Target, an NTF2-related export protein from Cyclorrhapha: MALNPQYEDIGKGFVQQYYALFDNPVQRANVINFYSTTDSFMTFEGLQIQGAPKIMEKLSSLTFQKITRVITAVDSQPMFDGGVLINVLGRLQCDEDPPHAYSQIFVLKPMGGTFFCAHDIFRLNIHNSV

Starting antibody Fv: VH: EVQLVQSGAEVKKPGSSVKVSCKASGGTLNQASVSWVRQAPGQGLEWMGGIITMFGLTNYAQKFQGRVTITADESTSTAYMELSSLRSEDTAVYYCARIDPQNGFRTSWGQGTLVTVSS VL: NFMLTQPHSVSESPGKTVTISCTRSSGSIDRNEEYWYQQRPGSAPTTVIYRANKRSSGVPDRFSGSIDSSSNSASLTISGLKTEDEADYYCQSSDGSTLDRVFGGGTKLTVL

Here is the predicted structure of the unmutated complex.
Amino acid sequence: MALNPQYEDIGKGFVQQYYALFDNPVQRANVINFYSTTDSFMTFEGLQIQGAPKIMEKLSSLTFQKITRVITAVDSQPMFDGGVLINVLGRLQCDEDPPHAYSQIFVLKPMGGTFFCAHDIFRLNIHNSV
Amino acid sequence: EVQLVQSGAEVKKPGSSVKVSCKASGGTLNQASVSWVRQAPGQGLEWMGGIITMFGLTNYAQKFQGRVTITADESTSTAYMELSSLRSEDTAVYYCARIDPQNGFRTSWGQGTLVTVSS
Amino acid sequence: NFMLTQPHSVSESPGKTVTISCTRSSGSIDRNEEYWYQQRPGSAPTTVIYRANKRSSGVPDRFSGSIDSSSNSASLTISGLKTEDEADYYCQSSDGSTLDRVFGGGTKLTVL
Repeated sequence: MALNPQYEDIGKGFVQQYYALFDNPVQRANVINFYSTTDSFMTFEGLQIQGAPKIMEKLSSLTFQKITRVITAVDSQPMFDGGVLINVLGRLQCDEDPPHAYSQIFVLKPMGGTFFCAHDIFRLNIHNSV
Repeated sequence: EVQLVQSGAEVKKPGSSVKVSCKASGGTLNQASVSWVRQAPGQGLEWMGGIITMFGLTNYAQKFQGRVTITADESTSTAYMELSSLRSEDTAVYYCARIDPQNGFRTSWGQGTLVTVSS
Repeated sequence: NFMLTQPHSVSESPGKTVTISCTRSSGSIDRNEEYWYQQRPGSAPTTVIYRANKRSSGVPDRFSGSIDSSSNSASLTISGLKTEDEADYYCQSSDGSTLDRVFGGGTKLTVL
């Protein structure tokens, strides 16, 4: 099984496309198209969710309308199965709330000649560091 | 359910090019892979190449490298296959085939486009 | 970079069971990448089985797919054969790390 030499471009392209949809309230629901009904997992602030329907249910439950996002780093790694591991660091502001640093990890896996988001881990970087 | 509708039949002369379109309705091509598969009269299915539309990532069967170009236009949900330097052996029905995560990775097939290459 | 080998033809009587094999020449079969298509004369292919053993919508449960890792093969089994099952059947695999797809040569099923 060969590493995908285009892992960097795939990672950057996915992050750009994902947030272009998610940060637009009219288009946000279309992020469901990146997930599999059976093979995708999301951990959202510690809540473990499996499958596109339940992932969409969680994302639809979020009440904010406006997102302002600044991405500070996107790191991509090739995986031996041809997948792409992606780590995103940035800040986001929901509506008029204070902005928060966040991290998000995506794993894209090849299947059926395309890629899908097999893993998605989202965390606001809010913790006691003392 | 996504439906794939291909452009109509074409008659071409040797040495010319053909461009076949494949439009998705009821869904997008963005997350999907689209393959082009041809079938010469009385023959089996032959994969020509494919594209992952959101990345513009293409791969071509070795037999067709240098003659085939596969593209996609996300704004119209349409994929294209262009085959150049046509020969009589290129007479075939050309199919598009789509797989995406939302269909559980099940294949959807277009209706096929007959391309006839004759002098 | 691999080949899929199918028998050129198979035949069996109505009501009986037939199995069509698809052997991969190199690399292990990946159950998530194994497909079976049915094609009637003059028609586009249709999906019968995807991801080795999942039936496409509307496909009767007498169609089934399986994997045999020891022979590195996939199989399409059709029980309770009907004359309407007479068609060409193609297996298809892909390398999960690339866009490449490989078709078997096809099997003509005749129902006597």

The site comprised a helical surface (including Ile10, Phe14, Gln17, Asn33 and Phe34), a polar loop (Tyr35 to Asp39) and a strand hairpin (Pro110 to Phe116). Numbering is sequential along each chain; antibody residues are marked heavy or light, and all others belong to the target. All structures and binding outcomes here were computed, not measured.

## Trial 1

Heavy Ser33Tyr and heavy Ile99Leu altered residues facing the hairpin. The serine had hydrogen-bonded to the Gly112 backbone and touched Gly113 and Thr114; the isoleucine lay against Gly112. Predicted affinity diminished versus the parent, the best design so far. Both replacements kept their packing, but the Gly112 bond disappeared, as did one between heavy Gln31 and Thr114. Tyrosine may have been too bulky here.

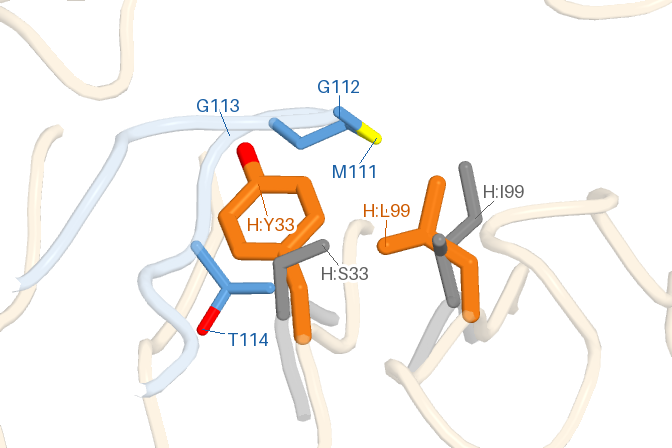
Heavy Ser33Tyr and Ile99Leu beside Gly112 to Thr114, with old side chains gray, new ones orange and target residues blue. Dashes in these pictures mark polar contacts in a single prediction; a bond that most other predictions lack is treated as absent in the text.

## Trial 2

Heavy Met54Ser replaced a methionine packed against Phe14, Gln17 and Phe34, and light Arg51Lys an arginine contacting Asp39 and Met111. Bearing both, the binder was predicted to bind less strongly. Serine made only a backbone hydrogen bond to Gln17, while lysine kept the Asp39 salt bridge but left Met111. Lost nonpolar packing was the likely cost.

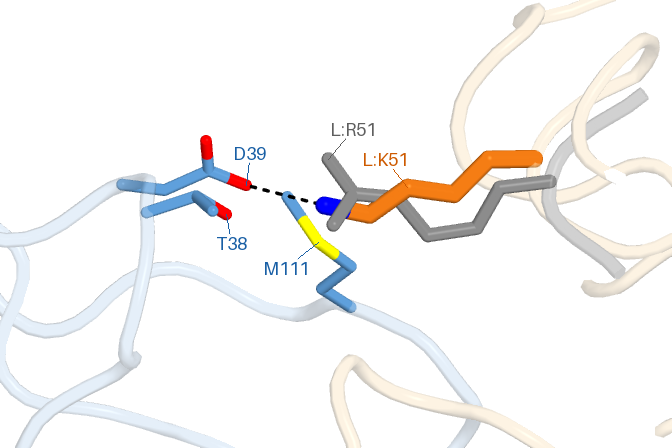
Light Arg51Lys with Thr38, Asp39 and Met111.

## Trial 3

Heavy Asn103Asp and heavy Arg106Ile changed CDR-H3 residues lacking stable target contacts. The pair enhanced predicted affinity and was carried forward. Aspartate hydrogen-bonded to Thr37, while isoleucine stayed out of contact. Heavy Gln31 traded its Thr114 bond for bonds to Asn30 and Asn33, and heavy Ser33 lost its Gly112 bond. A carboxylate, a good acceptor, plausibly suited the polar loop, though neither mutation was tested alone.

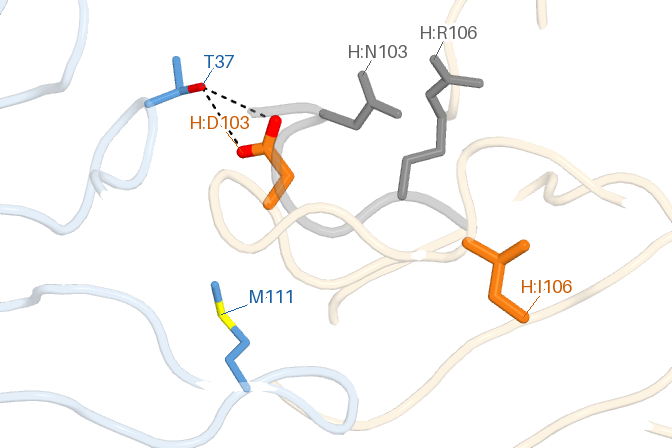
Heavy Asn103Asp and Arg106Ile with Thr37 and Met111, the old binder overlaid on the new pose.

## Trial 4

Heavy Asn30Ile, heavy Val34Ile and light Glu33Pro were combined. Only the glutamate had engaged the target, touching Met111 and hydrogen-bonding to the Gly112 backbone. The outcome was a large predicted loss of binding. Proline only grazed those residues, heavy Ile30 brushed Gln17, and heavy Ile34 made no lasting contact. The lost bond or altered loop shapes may have contributed.

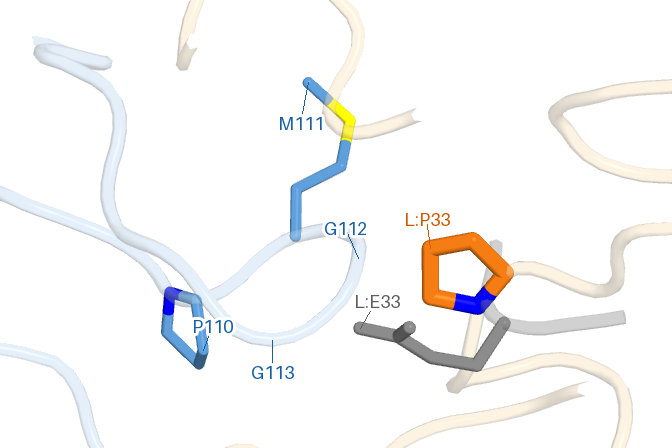
Light Glu33Pro with Pro110 to Gly113.

## Trial 5

Heavy Phe55Trp, heavy Gly104Asn and light Ser97Lys came next. The phenylalanine had rested on Ile10, Gly13 and Phe14; the other two made marginal contacts. Once they were replaced, the modelled interaction was severely undermined. Tryptophan reached Leu108 and Phe115 and bonded to the Ile10 backbone, asparagine met Met111, and lysine grazed Met1. However, the pose shifted, suggesting that the added bulk did not fit.

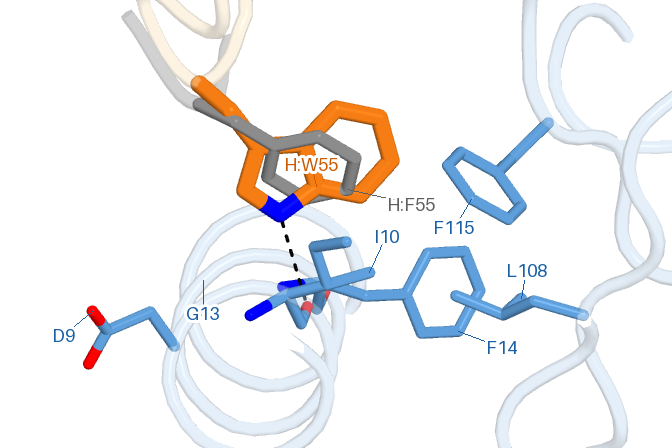
Heavy Phe55Trp with Ile10, Phe14, Leu108 and Phe115.

## Trial 6

Heavy Ile99Asn, light Gly96Lys and light Ser97Val replaced residues that skimmed, respectively, Gly112 and Thr114, Pro110, and Ala2 and Asn4. The variant was little different from the parent in predicted binding and was set aside. Asparagine bonded to the Gly112 backbone, lysine lay against Pro110 and valine against Ala2. These added contacts did not explain the flat result.

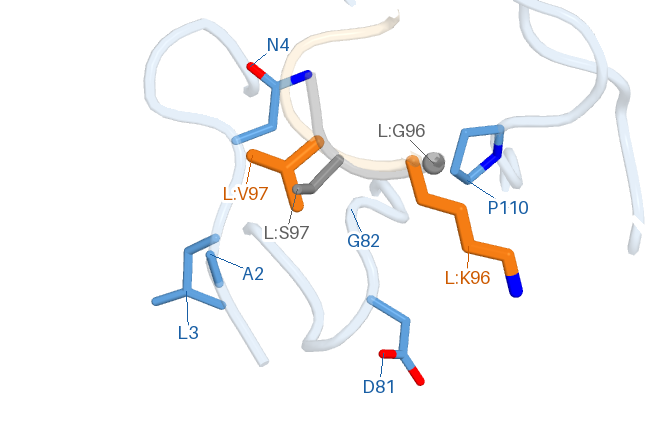
Light Ser97Val and Gly96Lys with Ala2, Asn4 and Pro110.

## Trial 7

Heavy Asp103Ile and heavy Gly104Asn replaced the partner of Thr37 and a glycine near Met111 and Gly112. Computed affinity diminished versus the parent. Asparagine packed against Met111, but isoleucine scarcely reached Thr37, and heavy Gln102 lost its Ile32 bond. Because isoleucine's side chain cannot hydrogen-bond, this supported a preference for an acceptor at heavy 103.

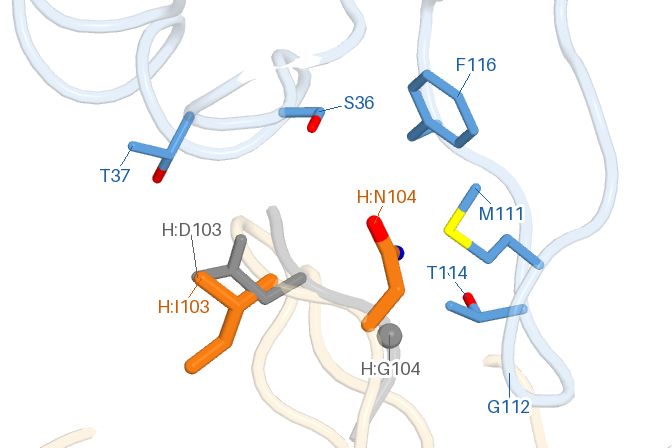
Heavy Asp103Ile and Gly104Asn with Thr37, Met111 and Gly112.

## Trial 8

Heavy Asn30Ile was paired with heavy Ser33Ala. The asparagine had no stable contact, and the serine now only grazed Gly113 and Thr114. With both mutations, the binder was predicted to bind more strongly and became the parent. Isoleucine settled against Gln17 and alanine against Thr114, so packing probably served better than underused polar groups. Heavy Ile30 was therefore not inherently harmful, despite trial 4.

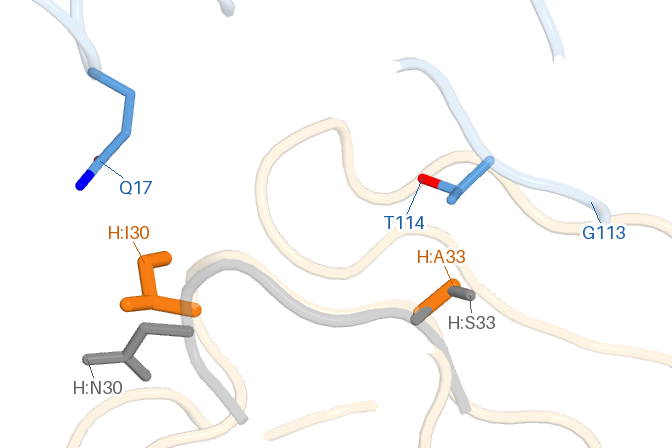
Heavy Ser33Ala and Asn30Ile with Gln17, Gly113 and Thr114.

## Trial 9

Heavy Asp100Ile, light Lys54Phe and light Arg101Ile removed three charges. The aspartate had brushed Thr114, the lysine lacked stable contacts, and the arginine hydrogen-bonded to the Gly112 backbone. The set enhanced predicted affinity and was kept. Heavy Ile100 packed against Asn33 and light Phe54 against Thr38, while light Asn32 gained a bond to Asp39. Light Ile101 hardly reached Gly112. The new contacts apparently outweighed the lost bond, although individual contributions were unresolved.

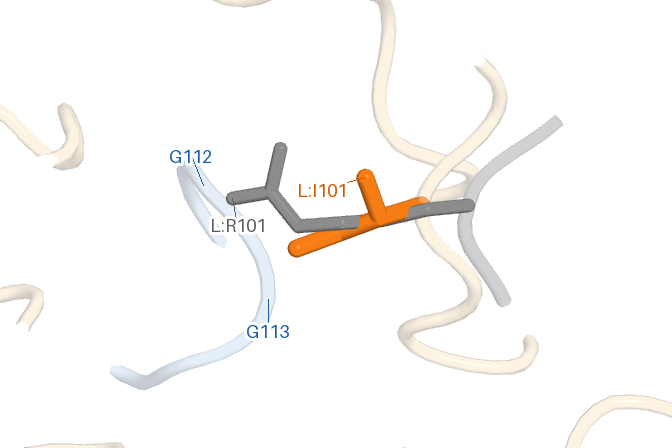
Light Arg101Ile with Gly112 and Gly113.

## Trial 10

Heavy Gln31Ile accompanied light Arg31Lys and light Glu34Val. Only the glutamine had stable contacts, packing against Leu21, Asn30 and Phe34 and hydrogen-bonding to Asn30 and Asn33. The outcome was no real change in predicted binding, and the parent stood. Isoleucine lay against Gln17, Asn33 and Phe34, perhaps offsetting the lost bonds; both light replacements remained out of contact.

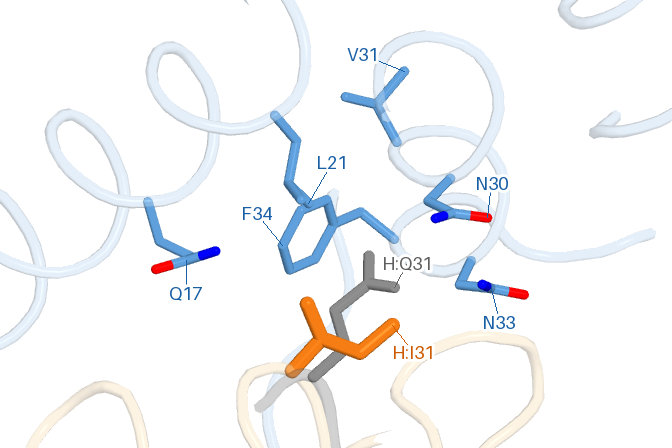
Heavy Gln31Ile with Gln17, Asn30, Asn33 and Phe34.

## Trial 11

Heavy Gly56Asp, at a noncontacting position, joined light Glu33Pro, whose glutamate had engaged Met111 and Gly112. Once these were made, the modelled interaction was roughly preserved, and neither was kept. Aspartate found no partner; proline retained Met111 packing without the Gly112 bond. That bond thus seemed dispensable here, pointing to heavy Val34Ile or the different background as possible causes in trial 4.

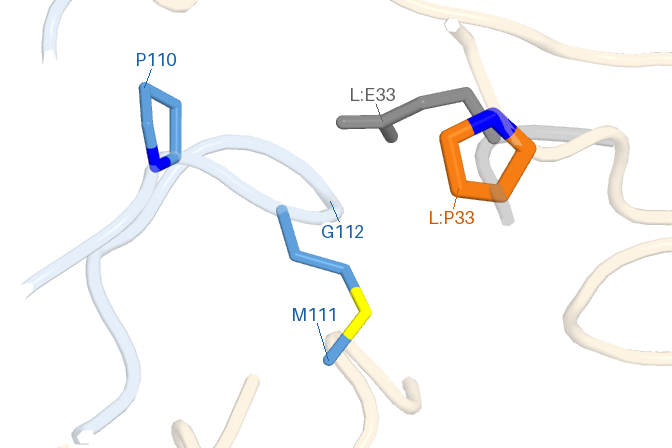
Light Glu33Pro with Pro110, Met111 and Gly112.

## Trial 12

Heavy Gln31Ile, again replacing the partner of Asn30 and Asn33, was paired with heavy Thr107Asp at a noncontacting position. Predicted affinity was essentially retained, and the parent stayed. Isoleucine rested on Asn33 and Phe34 while aspartate made no stable contact, again suggesting that packing sufficed at heavy 31.

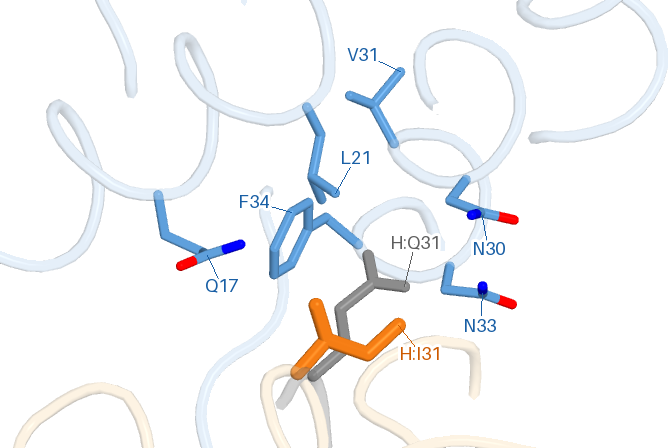
Heavy Gln31Ile with Asn30, Asn33 and Phe34.

## Trial 13

Heavy Gln102Tyr and heavy Gly104Ser altered CDR-H3. The glutamine had hydrogen-bonded to the backbones of Ile32, Asn33 and Tyr35, and the glycine skimmed the hairpin. Bearing both, the binder was expected to bind far less strongly. Tyrosine packed against Ile32 and Ala52 and made a backbone bond to Thr37, which serine grazed. The glutamine's network vanished, and heavy Ile30 and heavy Gln31 lost contacts. The ring probably could not replace an amide that both donates and accepts hydrogen bonds.

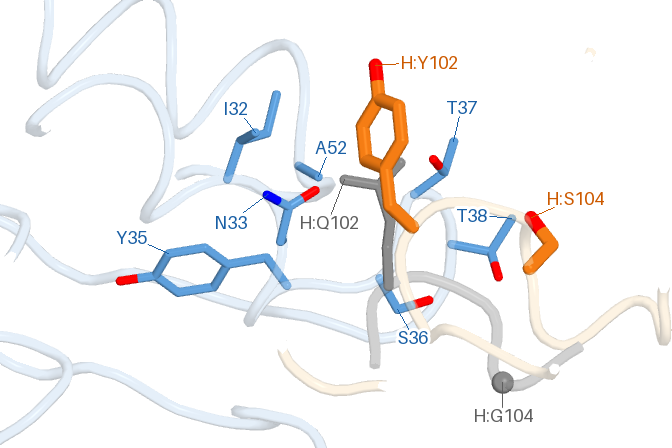
Heavy Gln102Tyr and Gly104Ser with Ile32, Tyr35, Thr37 and Ala52.

## Trial 14

Heavy Gln31Ile replaced the glutamine bonded to Asn30 and Asn33, and light Ala52Gly a noncontacting alanine. The variant was predicted to bind much like the parent and was not adopted. Isoleucine touched Leu21, Asn33 and Phe34, and glycine stayed clear, consistent with a tolerant heavy 31.

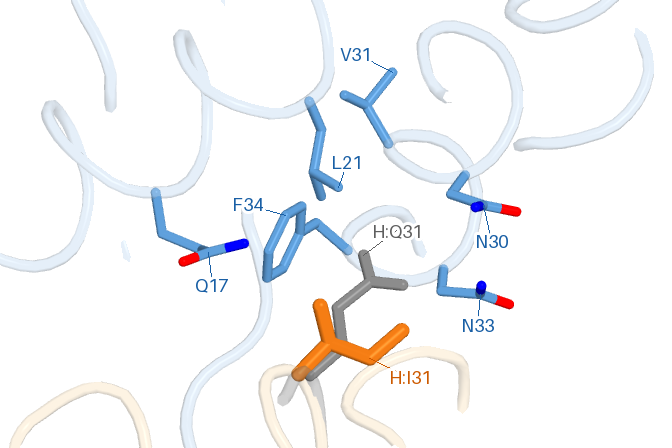
Heavy Gln31Ile with Leu21, Asn33 and Phe34.

## Best design and target preferences

The best design came from trial 9 and was predicted to bind far better than the start. It carried heavy Asn30Ile, Ser33Ala, Asp100Ile, Asn103Asp and Arg106Ile, plus light Lys54Phe and Arg101Ile.

Final sequence: VH: EVQLVQSGAEVKKPGSSVKVSCKASGGTLIQAAVSWVRQAPGQGLEWMGGIITMFGLTNYAQKFQGRVTITADESTSTAYMELSSLRSEDTAVYYCARIIPQDGFITSWGQGTLVTVSS VL: NFMLTQPHSVSESPGKTVTISCTRSSGSIDRNEEYWYQQRPGSAPTTVIYRANFRSSGVPDRFSGSIDSSSNSASLTISGLKTEDEADYYCQSSDGSTLDIVFGGGTKLTVL

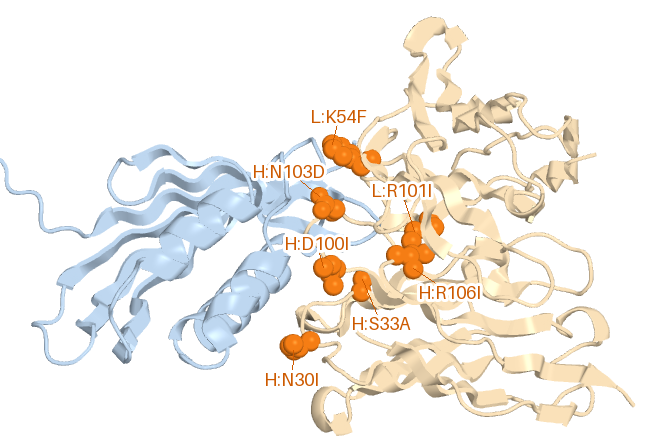
The final complex, with the target pale blue, the binder pale orange and mutated side chains as orange spheres.

The predictions favored polar partners in and beside the target's loop: heavy Gln102 for the Ile32 and Tyr35 backbones, heavy Asp103 for Thr37, and light Arg51 for Asp39. Around these they favored nonpolar packing, with heavy Ile30, Met54, Phe55 and Ile100 on the helices, light Phe54 on Thr38, and a small residue at heavy 33 against the hairpin. Heavy 31 accepted glutamine or isoleucine, and individual hydrogen bonds to Gly112 appeared expendable.

The predictions disfavored designs with larger rings at heavy 33, 55 or 102, serine at heavy 54, isoleucine at heavy 103, or a replacement for heavy Gly104. Because mutations always came in groups, these position-level preferences remained inferences.